Side-chain changes in a minibinder against a bacterial START domain protein

The target is a bacterial START domain-containing protein, or possibly one domain of it. Its binding site consists mostly of strands bearing aromatic, aliphatic and acidic side chains, together with neighbouring polar loops.

Target sequence: MHWKPFLILQIAAFFLNLLSNAYADEKWTIKKFKSVSYAIVSGEVQSEDKLGFFISNEDNCKKVWQTFSFLTFEQPGDIKQLLHKHLPIKLNGNELTAKVEEILPHSRGYKIIFSLGEFPIGEYVQYLYDFYGVEKKFEIEIIDGIDFKVKKYFDIPINNWKLENLAPSITRATKLCLDINQTKS

Starting minibinder, 89 residues: MVSLFAHLAFLYIYLVESGDDIQDGQIYTLDRPEDDFSLEIRKEPGSKILIVRVRDADLGMDETRRLTLDEAIRYVDELYDIMEEKKRQ

Every structure and binding outcome here is a computer prediction, with nothing measured. Each candidate is made from and compared with the template, meaning the best design so far.

Problem: Y14L with Y80F: keep or toss, binding-wise?

Solution: Toss; predicted binding worsens. In the binder's first helix, Y14 lies against target L104 and P105 and hydrogen-bonds to the P105 backbone, whereas leucine retains only L104. In the second helix, F80 keeps the ring contacts but lacks the hydroxyl that bonds to the target's S35 backbone. Contacts elsewhere also disappear, and neither change can be blamed alone.

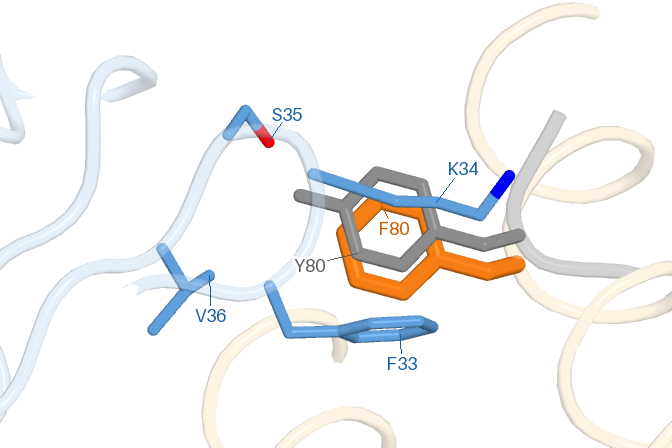
Binder change Y80F, with the old side chain gray, the new one orange, and target F33, K34, S35 and V36 blue. Each close-up shows one of several predicted models, with close polar atoms joined by dashes; only those that persist from model to model count as bonds in the text.

Problem: If the template acquires D21K, which direction does binding move?

Solution: Upward, by a large predicted margin, and this candidate becomes the template. Either loop residue touches target H106 and shares a backbone-to-backbone hydrogen bond with S107, so these contacts do not explain why reversing the charge helps.

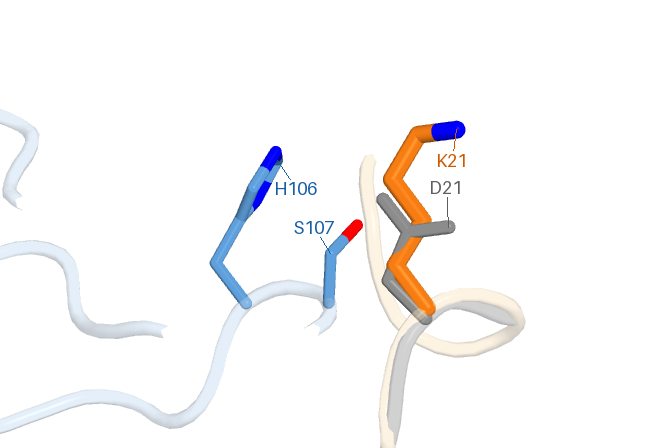
D21K beside target H106 and S107.

Problem: Is D77E with Y80A an upgrade?

Solution: Yes, a predicted upgrade, and both second-helix changes join the template. Binder E77 stays against target F33 but loses the salt bridge to K34, while A80 still meets both residues. Binder A9 and I13 gain contacts with target F33 and F54, respectively. Removing the bulky tyrosine may let the first helix settle closer, though the credit belongs to the pair.

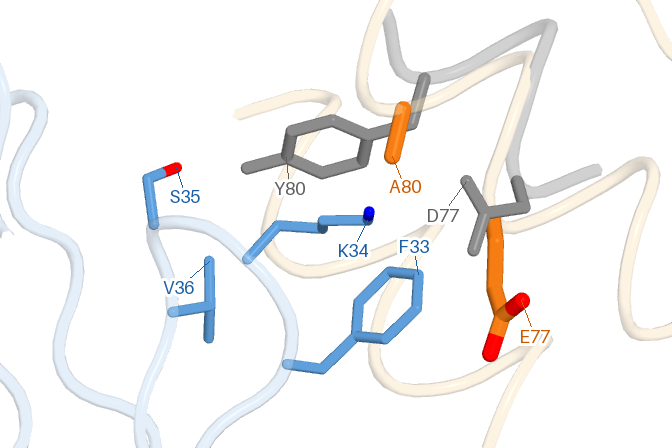
Y80A and D77E with target F33, K34, S35 and V36.

Problem: Do L30H and K87N make this a weaker binder?

Solution: No, computed binding is about unchanged, and the template stands. On the binder's first strand, H30 turns a glancing contact with target E102 into a hydrogen bond, while second-helix N87 gives up a salt bridge to target E58. Binder S18 also gains a hydrogen bond to target H106, so gains and losses may cancel.

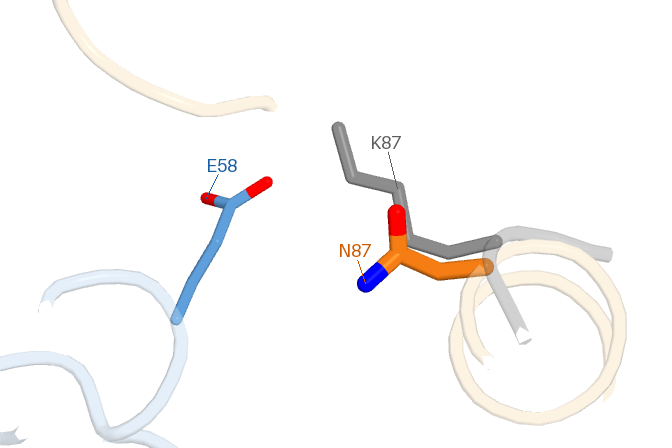
K87N near target E58.

Problem: What is the impact of D36N on binding strength?

Solution: Predicted strength is essentially unaffected, so the change is left behind. Neither side chain at this site on the binder's second strand makes lasting contact with the target, which probably explains why losing the charge matters little.

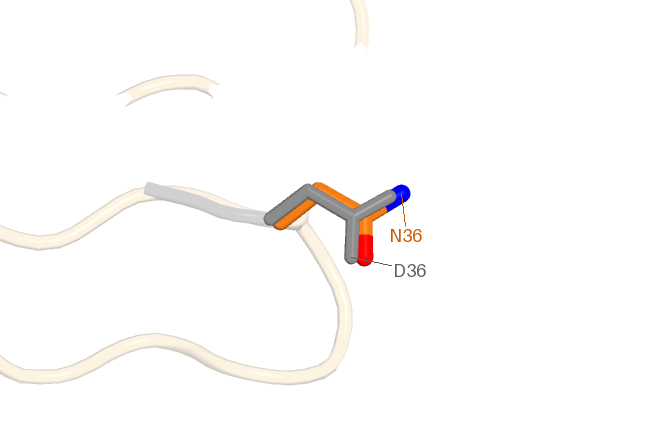
D36N, with no target residue close enough to draw.

Problem: Would F10Y leave the design binding any differently from the template?

Solution: No, essentially no differently in the model, and F10 stays. This first-helix residue rests against the target's hydrophobic F54, L104 and I113. Tyrosine keeps F54 and I113 but loses L104, and its hydroxyl brings no evident benefit.

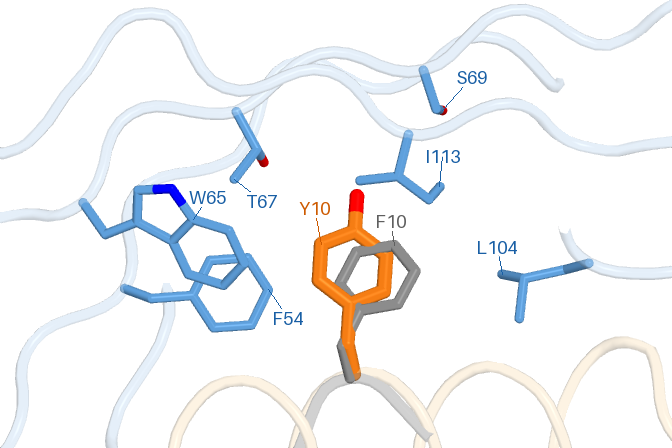
F10Y among target F54, W65, L104 and I113.

Problem: F5L: keep or toss, binding-wise?

Solution: Either; predicted binding holds level, and the template keeps F5. Leucine at this first-helix position leans on target E58 as phenylalanine does, suggesting that the contact needs no ring. Binder E77 loses touch with target F33 at no apparent cost.

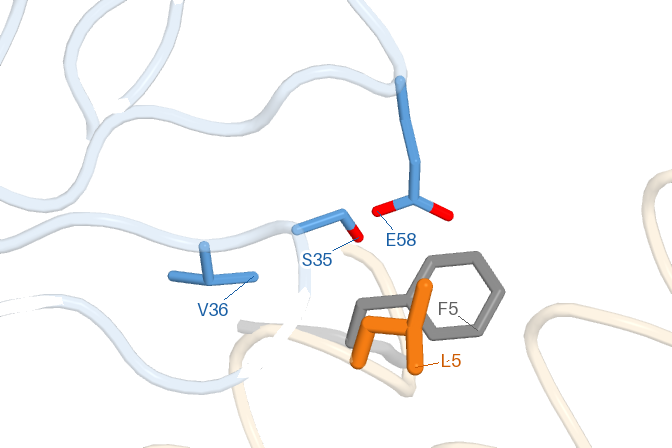
F5L beside target S35, V36 and E58.

Problem: Suppose the template acquires F5I and I27K. Which way does binding move?

Solution: Probably nowhere; the prediction stays flat and neither is adopted. Binder position 5 trades target E58 for V36, a natural partner for isoleucine. On the first strand, I27 only grazes target K80 and P105, and lysine puts a positive charge near K80. Any repulsion seems mild or offset.

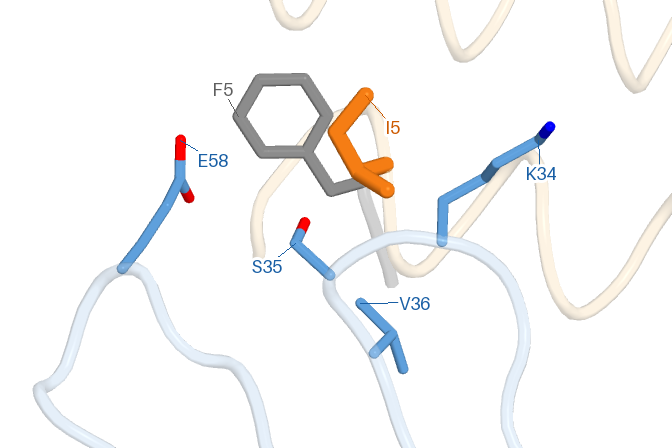
F5I with target K34, S35, V36 and E58.

Problem: Is H7D an upgrade?

Solution: No, a large predicted downgrade, and it is discarded. In the binder's first helix, H7 sits against target W65 and hydrogen-bonds to E102. Aspartate loses both interactions and brings a negative charge close to E102. Lost ring contact and repulsion between the acids probably both contribute.

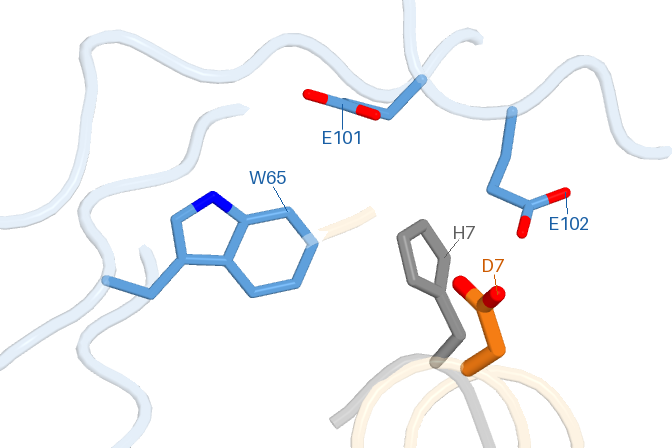
H7D facing target W65, E101 and E102.

Problem: Does Y28T make this a weaker binder?

Solution: No, modelled binding is much the same, and Y28 remains. This first-strand tyrosine hydrogen-bonds to target E102 and lies along E102, L104 and P105, while the shorter threonine merely brushes the last two. New contacts, from binder S18 to target H106 and binder E84 to target S35, may compensate.

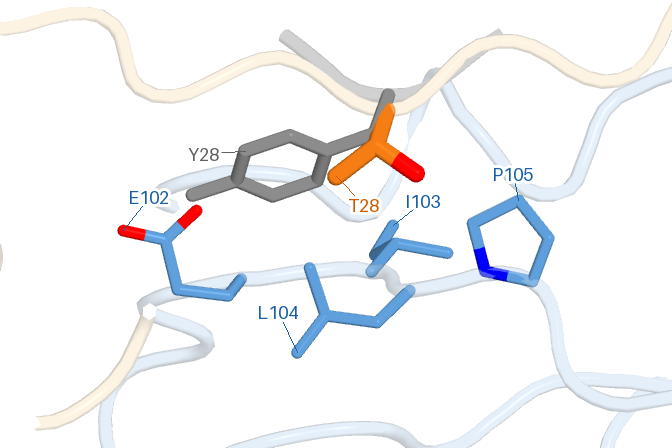
Y28T alongside target E102, I103, L104 and P105.

Problem: How do F5W and H7K together affect binding strength?

Solution: Predicted strength decreases, so the pair is dropped. Binder W5 keeps the contact with target E58. Binder K7 forms salt bridges with target E101 and E102 and a hydrogen bond to the E101 backbone, but leaves W65. Charge pairing may be a poor substitute for histidine's fit against that ring, although the bulky tryptophan at position 5 could also be responsible.

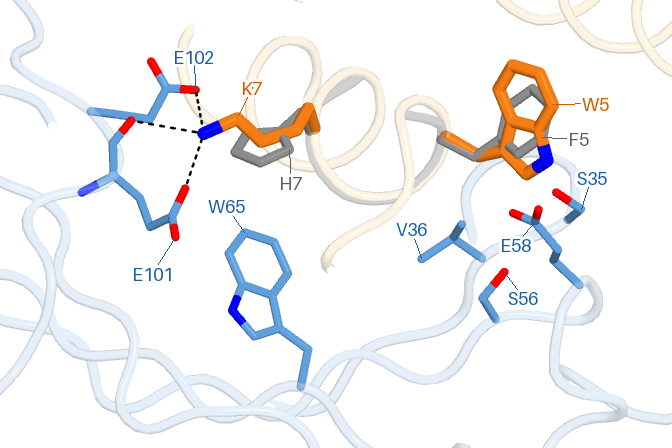
H7K and F5W with target E58, W65, E101 and E102.

Problem: Would A80Q make the design bind any differently?

Solution: No, the prediction hardly differs, and alanine stays. Both second-helix side chains reach target F33 and K34, and binder E84 adds a contact with target S35. Position 80 apparently has room for a longer, flexible side chain.

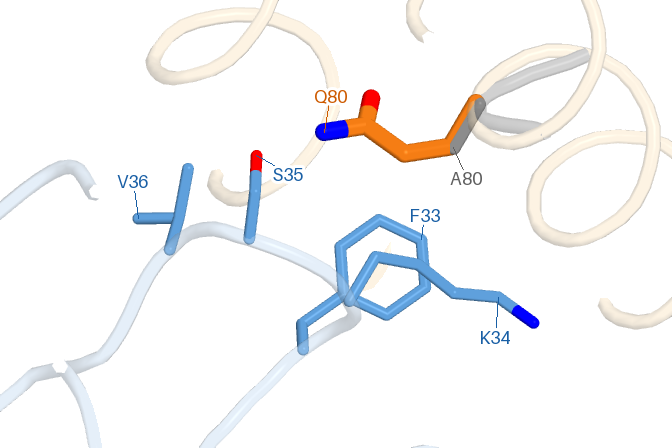
A80Q beside target F33, K34, S35 and V36.

Problem: Y12H: keep or toss, binding-wise?

Solution: Either; computed binding is about equal, so the template retains Y12. Histidine at this first-helix position preserves the contact with target F33, suggesting that a smaller ring serves as well.

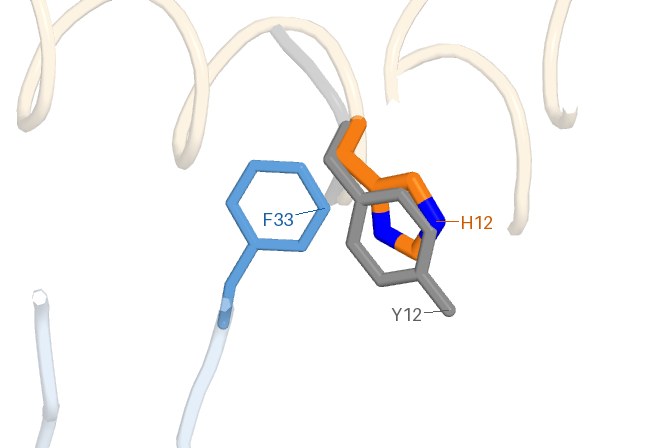
Y12H next to target F33.

Problem: Were the template to acquire Q23G, where would binding go?

Solution: Most likely nowhere; it is predicted to stay flat, and Q23 remains. The binder's loop glutamine touches target S107, while glycine, lacking a side chain, scarcely reaches it. That contact seems to contribute little.

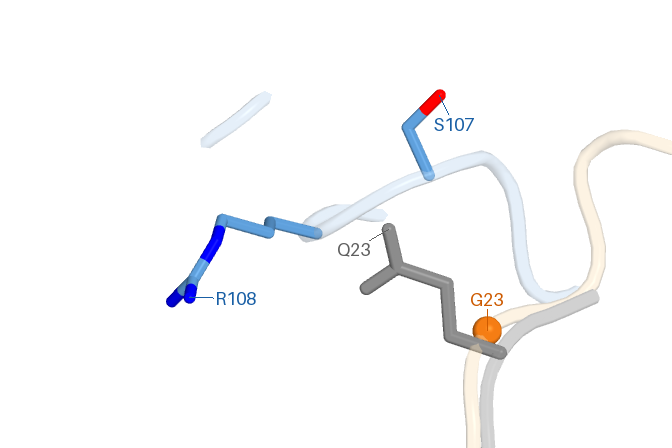
Q23G near target S107 and R108.

Problem: Is V2A with E77R an upgrade?

Solution: No, more of a predicted sidegrade, and neither is carried forward. Alanine in the binder's opening loop still meets target W65. Second-helix R77 keeps the contact with target F33 but places a positive charge near K34. These long, flexible side chains may be able to ease the repulsion.

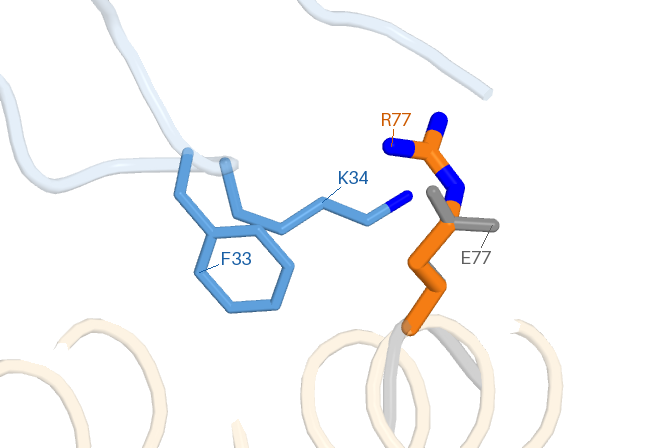
E77R beside target F33 and K34.

Problem: Does F10V make this a weaker binder?

Solution: No, a stronger one by prediction, and it becomes the template. Valine keeps target F54 but exchanges L104 and I113 for W65 and E102, while binder S18 loses a hydrogen bond to target K111. Since tyrosine and phenylalanine fare alike here, a compact hydrophobic side chain may seat the first helix better than a large ring does.

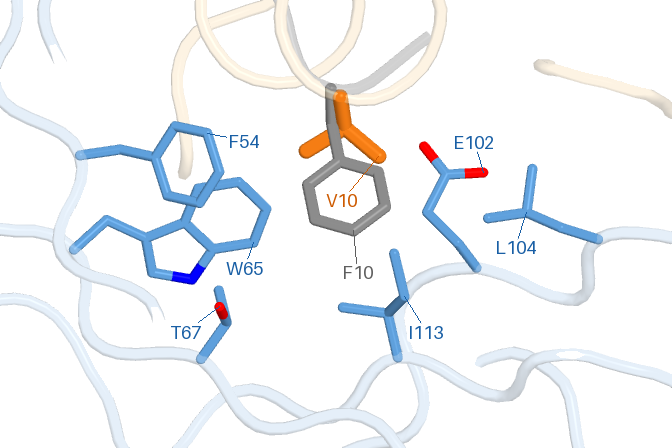
F10V among target F54, W65, E102, L104 and I113.

Problem: What does M1T do to binding strength?

Solution: Expected strength is practically unaffected, and M1 stays. The binder's first residue only skims target E118 in either form. The hydrogen bond from binder S18 to target K111 returns without evident benefit.

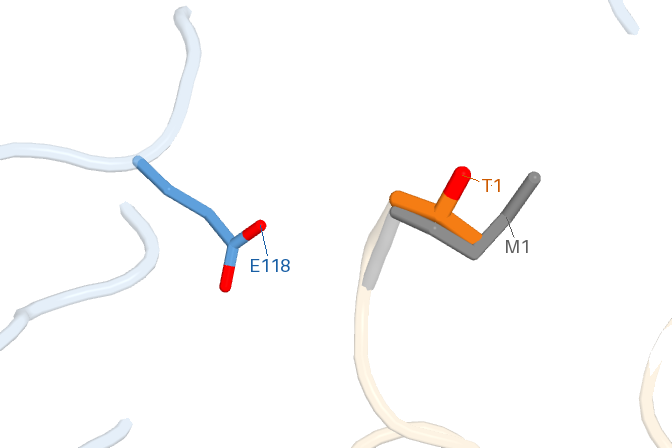
M1T near target E118.

Problem: Would F5L with I27V leave binding any different from the template's?

Solution: No, essentially no different as modelled, and the template stands. Binder L5 maintains the first helix's contact with target E58, and first-strand V27 stays at the fringe of target K80 and P105. Both changes preserve hydrophobic character, and binder S18 again bonds to target K111 with little apparent effect.

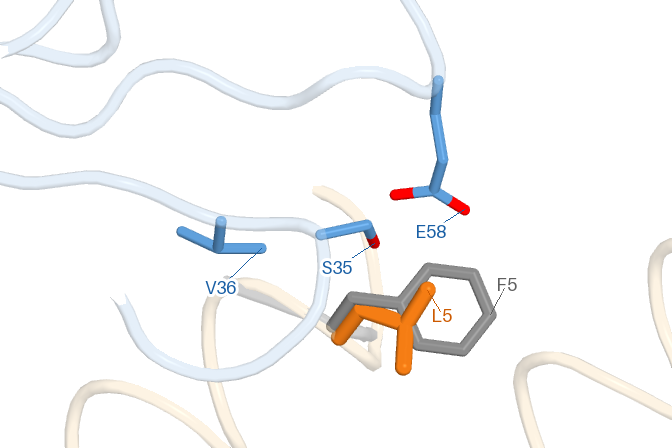
F5L with target S35, V36 and E58.

The best design overall carries D21K, D77E, Y80A and F10V. It is predicted to bind far better than the start, and its interface is modelled with confidence.

Final sequence: MVSLFAHLAVLYIYLVESGDKIQDGQIYTLDRPEDDFSLEIRKEPGSKILIVRVRDADLGMDETRRLTLDEAIRYVEELADIMEEKKRQ

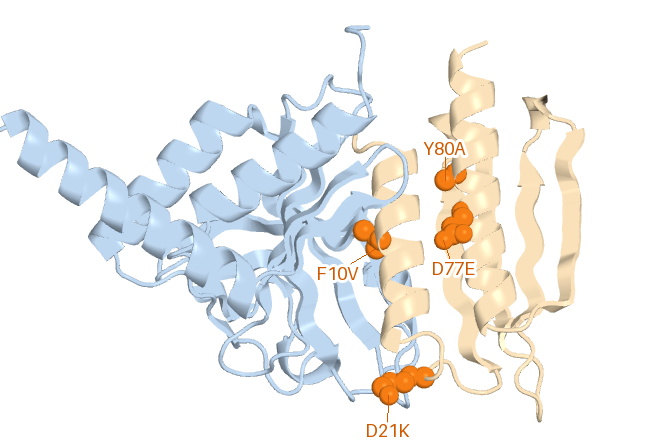
The whole final complex, with the target pale blue, the binder pale orange, and side chains that differ from the start as orange spheres.

The predictions favor a binder whose first helix covers the target's aromatic residues with modest hydrophobic side chains: A6 against target W65, A9 and I13 against target F54, and V10 against both. They favor histidine at binder position 7, where it both touches target W65 and hydrogen-bonds to E102. Binder Y14, bonded to the target's P105 backbone, looks worth preserving, though it is only altered as part of a pair.

Beyond that helix, the predictions strongly prefer lysine to aspartate at binder position 21, beside target H106 and S107. Near target F33 and K34 they favor binder E77 with A80, and they tolerate glutamine at 80. Binder positions 1, 12, 23, 28 and 36 accept the alternatives tried, as position 5 accepts leucine.

The clearest thing to avoid is aspartate at binder position 7, next to the target's glutamates, followed by the pairs Y14L with Y80F and F5W with H7K. Added salt bridges and hydrogen bonds do not reliably raise predicted binding here, and a close fit against the target's rings appears to matter more.